The target is an acyl-CoA thioesterase from a Deltaproteobacteria bacterium.

Target sequence: MSQSSLHRCEVELVVPFHDVDAMQVVWHGHYLKYFEIARALLFDQAGIDLYKYHAESGYLFPVVRTSIKHIHPLRYRDRFVCAARVAELRRKIVVDFEIRLAEGGTLCARGRTEQVAIRSHDFKLELAVPDYIRRAMGGGDDN

Starting minibinder sequence: GSYEVEYLLKEEDSQALVATKTDEDGNAVKKVFALAEEYEGEYYAMVDIYDMIDGEAVLTYASEEPYELKAASEVEALALKFLFS

Predicted starting complex, target first:
């Protein structure tokens, strides 16, 4: 089975009034919300909810690193597409993002998030992404 | 009480950690997750606080606005301020 359709998704969004600063430009932190929406969809298509409360999975998946490169600002009422793609599922859940204007395809931002697994009852770090996640996404490791 | 800190990631410009407060019997009573990142030459942190209720971690606070820092390494001190507040 090819992993490409389960490894990538897109969502179209519109910049709301509450997301812009005094300069009418989307503030850096709201990009993380857009990424989260796309990432949730990416895993939801594989039947995985990374944000469910810990009682069901035994794990939490906090984001431990983010990065954003801003190229062209998003402004109030811009329509844009946020694409998310799985980059790694071994020791961390790593997802790459691109944001482009819906009209014209102008590249606005690139991003990456990294999540680790911690045990829900004591918050201790797990050294590998749980197998059920890797299996559901079709795993990228051909070894 | 006592406390402990576990780093989930610790790099010069990005640090994420969990700080845990324990009672006199050694039971966890509160946990703070904090993430500090660099952005355009400045440092910012986001903080989540969990209360331990009946052995479960219950989210009771999540920052909606970042806290300014001078370096990613200041995130530990910030987390401890929340842990003991």
């Amino acid at each position: 089975m090819s992993q490409s359709s389960l490894h990538r998704c897109e969502v179209e969004l519109v910049v709301p009034f509450h997301d812009v600063d005094a300069m009418q430009v989307v503030w850096h932190g709201h990009y993380l919300k857009y990424f989260e929406i796309a990432r949730a969809l990416l895993f939801d298509q594989a039947g995985i909810d990374l944000y469910k409360y810990h009682a069901e999975s035994g794990y939490l998946f906090p984001v431990v690193r983010t990065s954003i490169k801003h190229i062209h600002p998003l402004r109030y009422r811009d329509r844009f597409v946020c694409a998310a793609r799985v980059a790694e599922l071994r020791r961390k859940i790593v997802v790459d993002f691109e944001i482009r204007l819906a009209e014209g395809g102008t590249l606005c931002a690139r991003g990456r998030t990294e999540q680790v697994a911690i045990r829900s009852h004591d918050f201790k770090l797990e050294l590998a992404v749980p197998d059920y996640i890797r299996r559901a996404m079709g795993g990228g490791d051909d070894n | 009480g006592s406390y402990e800190v576990e780093y989930l990631l610790k790099e010069e410009d990005s640090q994420a950690l969990v700080a845990t407060k324990t009672d006199e019997d050694g039971n966890a009573v509160k946990k703070v997750f904090a993430l500090a990142e660099e952005y355009e030459g400045e440092y910012y942190a986001m903080v989540d606080i969990y209360d331990m209720i009946d052995g479960e971690a219950v989210l009771t606070y999540a920052s909606e606005e970042p806290y300014e820092l001078k370096a990613a390494s200041e995130v530990e001190a910030l987390a401890l301020k929340f842990l003991f507040s």

Every structure and outcome here is a computed prediction, not an experimental measurement.

## Candidate 1

What does Leu9Met/Ala16Arg/Tyr39Gln do to the predicted strength of the complex? It weakens it greatly, leaving no reliable pose. In the starting binder, which remains the incumbent, Leu9 and Ala16 rest on the target's Val64, and Tyr39 hydrogen-bonds to target His70. Arginine may be too large and polar beside that valine, but any of the changes could be responsible.

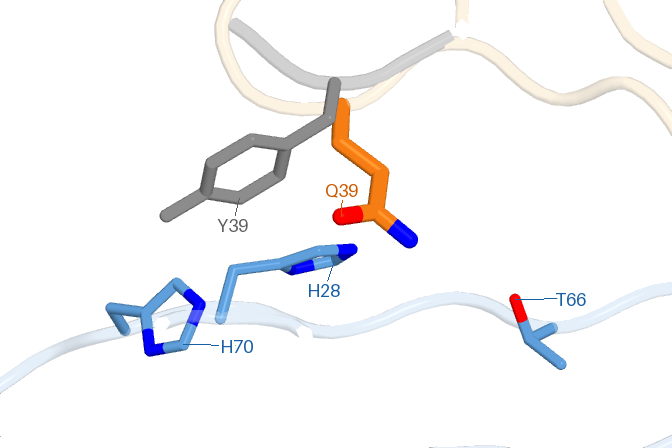
Tyr39Gln is overlaid on the earlier pose near target His28, Thr66 and His70, with the old side chain gray, the new one orange and target residues blue. The close-ups each come from a single predicted structure, whose polar contacts are dashed; the discussion ignores those that don't recur across predictions.

## Candidate 2

Is Glu4Arg/Ala16Gln/Lys31Phe a gain, a loss or neutral for predicted binding? A large loss, with no dependable placement. The changes remove the acid that pairs with target Lys124, put a polar group where alanine meets target Val64, and replace a lysine that hydrogen-bonds to the target's Asp122 backbone. Their separate costs are unknown.

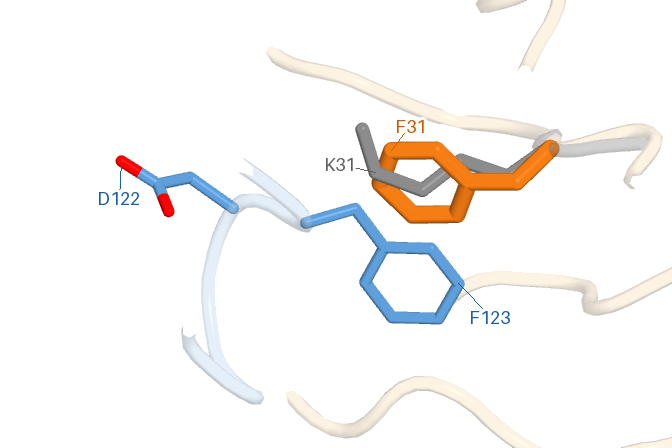
Lys31Phe is overlaid on the earlier pose beside target Asp122 and Phe123.

## Candidate 3

Does the Glu11Tyr/Phe33Ile variant hold the target more tightly? The prediction says yes, and it becomes the incumbent. Binder position 11 trades a salt bridge with target Arg65 for packing against it, as aromatic rings often do with arginine. Binder Ile33 keeps the contact with target Pro62 and adds Phe123, while binder Tyr50 and Met52 gain target Leu60 and Phe123, respectively. Broader packing may explain the gain.

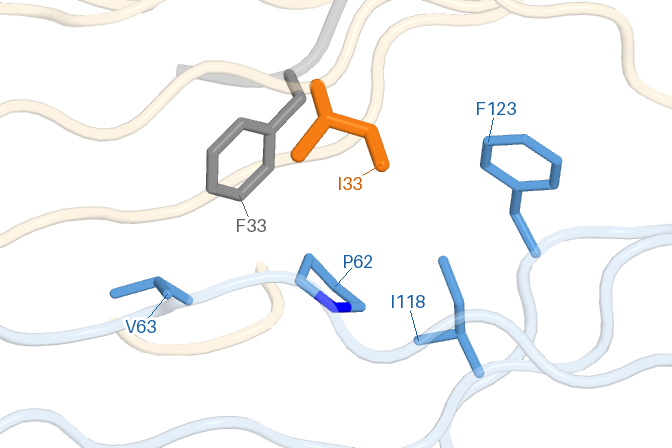
Phe33Ile is shown with target Pro62, Val63, Ile118 and Phe123.

## Candidate 4

Is Leu9Ala/Tyr50Val predicted to strengthen or weaken binding? To weaken it sharply, with no convincing pose. In the incumbent, Leu9 lies against target Val64 and Arg65, and Tyr50 spans target Leu60 and Phe123. Shortening both side chains probably strips away packing, though this pair alone cannot show which matters more.

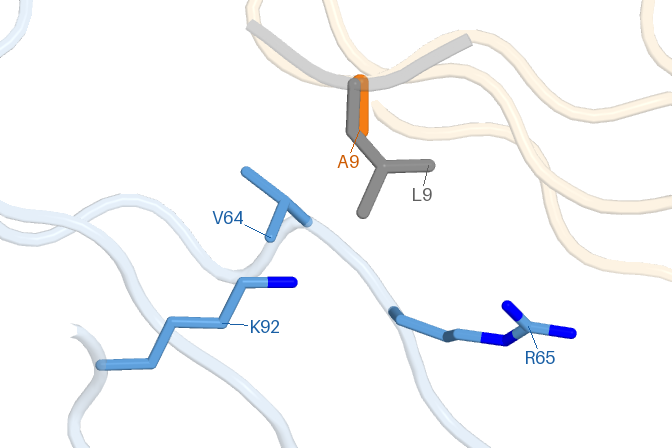
Leu9Ala is shown with target Val64, Arg65 and Lys92.

## Candidate 5

What does Val18Leu/Ala57Met do to the modelled strength of the complex? It weakens it. Both larger side chains still touch target Phe123, and the binder's Met57 adds a backbone hydrogen bond with target Ser120. However, the pose shifts, and binder Glu6 loses its salt bridge to target Lys124. Extra bulk may displace the binder more than it improves the fit.

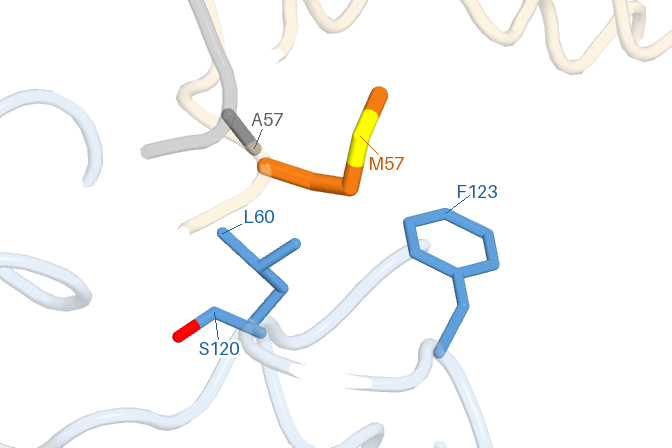
Ala57Met is shown with target Leu60, Ser120 and Phe123.

## Candidate 6

Would you call Lys31Ala/Leu35Phe a gain, a loss or neutral for predicted binding? It is a gain, and both changes carry forward. Binder Ala31 gives up target Asp122 but keeps Phe123. Binder Phe35 covers target Val63 and Val64, as leucine does, and also reaches Thr66. The broad ring plausibly suits this target strand, although neither change is tested alone.

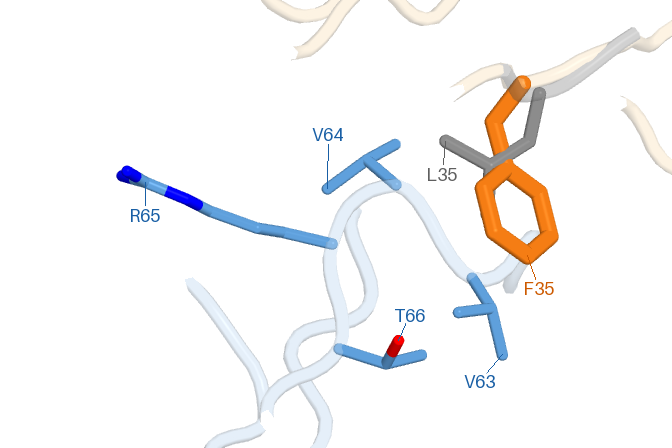
Leu35Phe is shown with target Val63, Val64, Arg65 and Thr66.

## Candidate 7

Does Glu37Lys/Ala57Leu give a tighter hold? Seemingly not; the predicted grip loosens greatly. Lysine at binder position 37 still touches target Thr66 but loses glutamate's hydrogen bonds to it. Leucine at binder position 57 keeps target Phe123 but loses the Ser120 contact and a backbone hydrogen bond to target His54. Either set of losses could contribute.

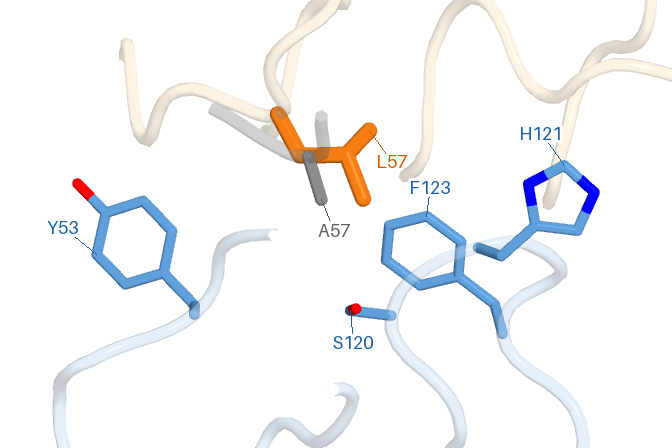
Ala57Leu is shown with target Tyr53, Ser120, His121 and Phe123.

## Candidate 8

Should Glu4Asp/Ser14Ala strengthen or weaken binding? Neither; predicted binding stays about the same, and the incumbent stays. The shorter acid still pairs with target Lys124, suggesting that charge matters more than length here. Binder position 14 only grazes target Arg65 with either side chain.

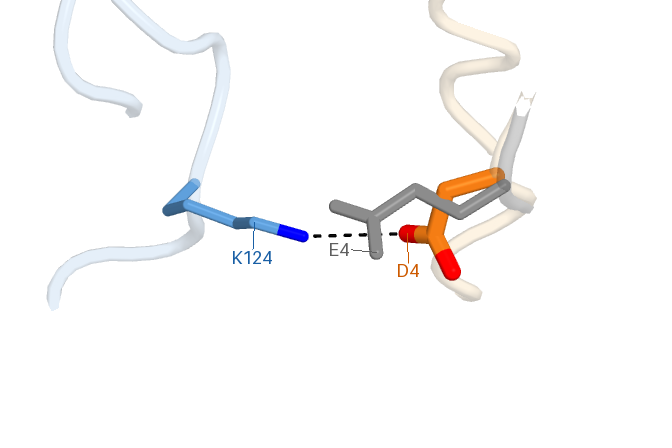
Glu4Asp is shown with target Lys124.

## Candidate 9

How does Ala16Leu/Ala28Tyr affect the computed strength of the complex? It weakens it greatly. Binder Leu16 reaches target Pro62 as well as Val64, and binder Tyr28 reaches target Asp122 as well as Phe123. Yet the pose moves, breaking the links from binder Glu4 and Glu6 to target Lys124 and Leu125, respectively, even as other salt bridges form. The alanines may allow a closer fit.

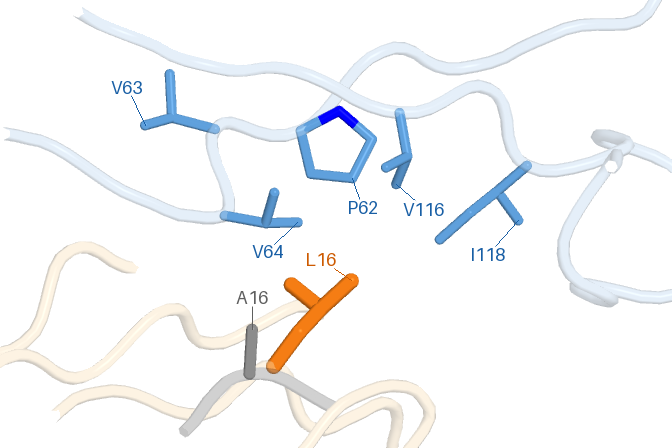
Ala16Leu is shown with target Pro62, Val63, Val64, Val116 and Ile118.

## Candidate 10

Is Ser14Leu/Tyr50Asn a gain, a loss or neutral for modelled binding? A large loss, with no trustworthy pose. A marginal serine becomes bulky, and the binder ring that spans target Leu60 and Phe123 becomes a small amide. Candidate 4 also removes Tyr50 and fares similarly, which suggests that the ring matters.

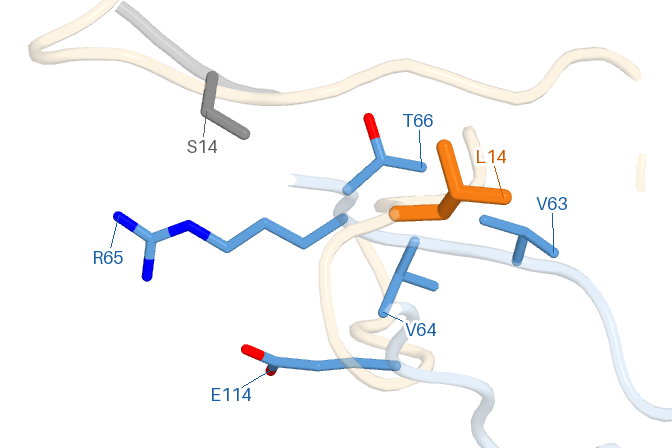
Ser14Leu is overlaid on the earlier pose near target Val64, Arg65 and Glu114.

## Candidate 11

Does the Leu8Tyr/Ala28Phe variant cling more tightly? Seemingly not; its predicted grip loosens. Tyrosine at binder position 8 gains a hydrogen bond to the target's Phe123 backbone but drops leucine's contact with target Val116. Binder Phe28 adds target His121 and Asp122, while binder Glu6 loses target Leu125. The new rings may disturb a fit that suits smaller side chains.

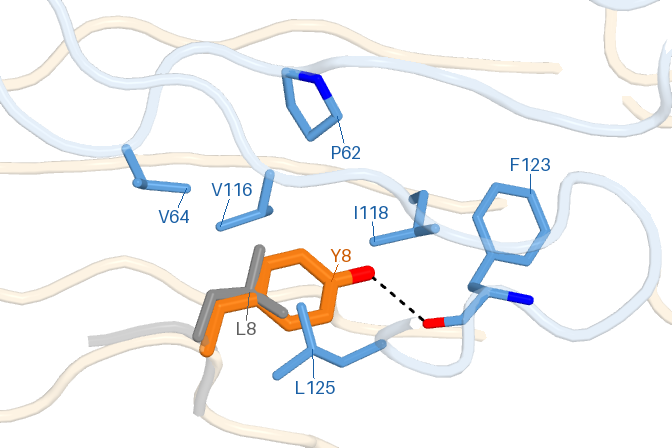
Leu8Tyr is shown with target Val64, Val116, Ile118, Phe123 and Leu125.

## Candidate 12

Is Glu4Arg/Glu6Leu expected to strengthen or weaken binding? To weaken it severely, leaving the placement uncertain. The incumbent's Glu4 pairs with target Lys124, and its Glu6 hydrogen-bonds to the target's Leu125 backbone. Arginine probably repels the lysine, and a leucine side chain cannot make that hydrogen bond.

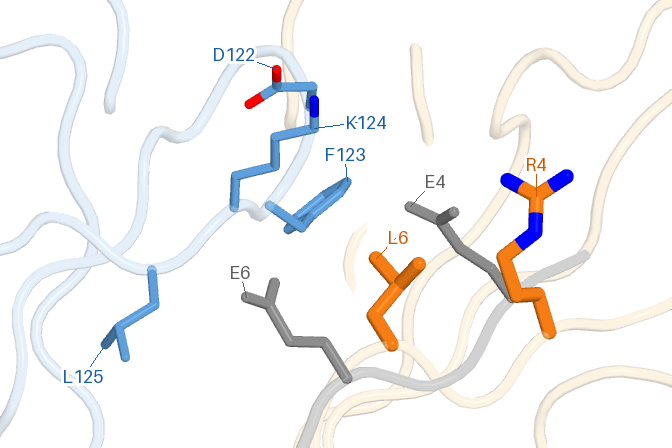
Glu4Arg/Glu6Leu is shown with target Asp122, Phe123, Lys124 and Leu125.

## Candidate 13

What does Ile33Phe/Glu37Tyr/Tyr39Asn do to the predicted strength of the complex? It strengthens it, giving a new incumbent. The binder's restored Phe33 keeps target Pro62 and Ile118 and adds Leu60 and Phe123. Binder Tyr37 leaves target Thr66 to hydrogen-bond with His28 and lie against Leu32. Binder Asn39 stays on target His28 and gains a hydrogen bond to His70.

Binder Tyr44 and Met46 also join in, on target His28 and Leu32, respectively. Fuller coverage of this target helix may explain the gain, though no single change can take the credit.

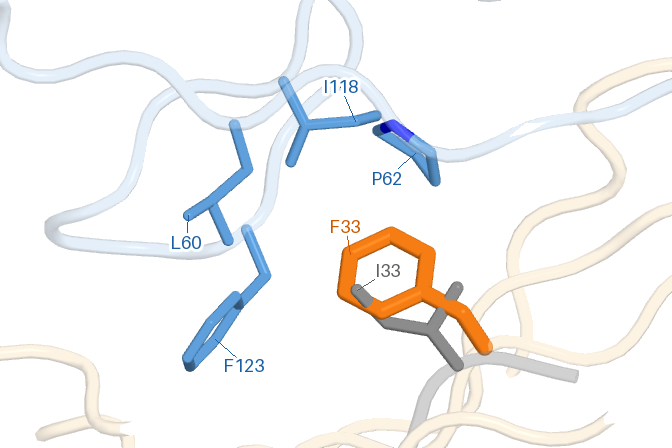
Ile33Phe is shown with target Leu60, Pro62, Ile118 and Phe123.

## Candidate 14

Does Leu9Ala/Val18Ala count as a gain, a loss or neutral for predicted binding? Neutral, so the incumbent stays. Binder position 9 moves its contact from target Arg65 to Val64, and position 18 loses only a glancing touch on target Phe123. Tolerance of Leu9Ala here points toward Tyr50Val as the trouble in candidate 4, although the surrounding sequence differs.

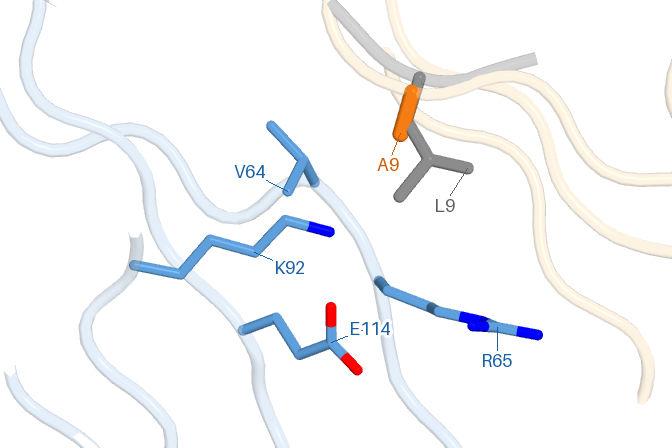
Leu9Ala is shown with target Val64, Arg65, Lys92 and Glu114.

## Candidate 15

Does Glu6Gln/Phe33Tyr/Ala62Tyr tighten the hold on the target? Seemingly not; the modelled grip loosens. Binder Gln6 gains hydrogen bonds to the target backbone at Phe123 and Leu125, while binder position 62 makes no lasting contact either way. Binder Tyr33 bonds to the target's Val63 backbone and keeps Pro62, but loses Leu60, Ile118 and Phe123. Satisfying the hydroxyl may pull the ring off that hydrophobic patch.

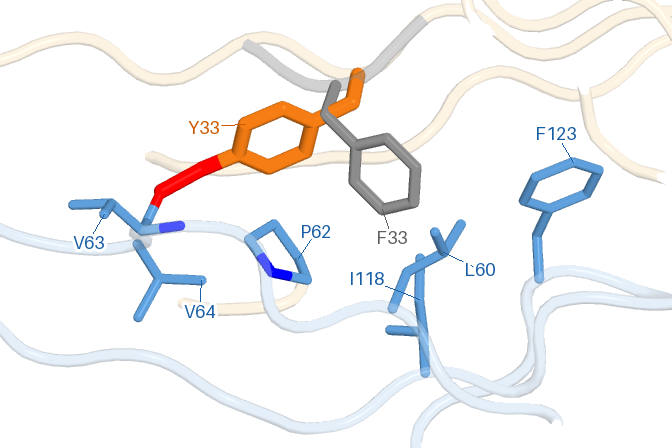
Phe33Tyr is shown with target Leu60, Pro62, Val63, Ile118 and Phe123.

## Candidate 16

Is Tyr44Asn/Ala57Phe predicted to strengthen or weaken binding? To weaken it greatly, and no credible pose emerges. The incumbent's Tyr44 rests on target His28, and its Ala57 on target Phe123. Losing one ring may cost packing, while adding the other may cause crowding. Every enlargement of Ala57 accompanies a loss, though always alongside another change.

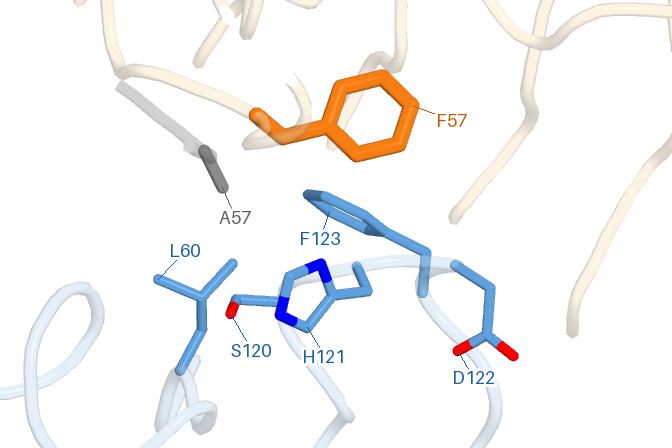
Ala57Phe is shown with target Leu60, Ser120, His121, Asp122 and Phe123.

## What the target wants

The best design is candidate 13, predicted to bind far better than the start. It carries Glu11Tyr/Lys31Ala/Leu35Phe/Glu37Tyr/Tyr39Asn, with position 33 back to phenylalanine.

Final sequence: GSYEVEYLLKYEDSQALVATKTDEDGNAVKAVFAFAYENEGEYYAMVDIYDMIDGEAVLTYASEEPYELKAASEVEALALKFLFS

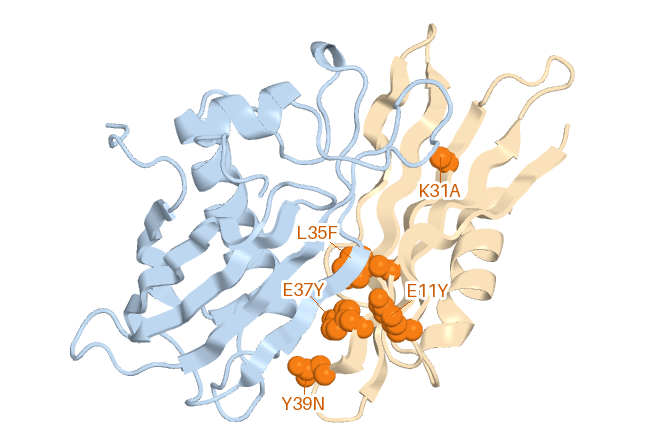
The final complex shows the target in pale blue and the binder in pale orange, with side chains that differ from the start as orange spheres.

The predictions favor hydrophobic cover for the target's Leu60, Pro62, Val64, Ile118 and Phe123, supplied by binder Leu8 and the rings of Phe33, Phe35 and Tyr50. Around this patch, they favor an acid at binder position 4 for target Lys124, and hydrogen-bonding side chains at binder positions 37 and 39 for target His28 and His70. Binder Tyr11 and Tyr44 add ring contacts with target Arg65 and His28.

They also favor keeping alanine at binder positions 16, 28 and 57, and tolerate it at 9 and 18. Since changes always come in groups, the cautions are inferences: avoid bulk at 16, 28 and 57, positive charge at 4 or 37, a hydroxyl on the ring at 33, and loss of the ring at 50.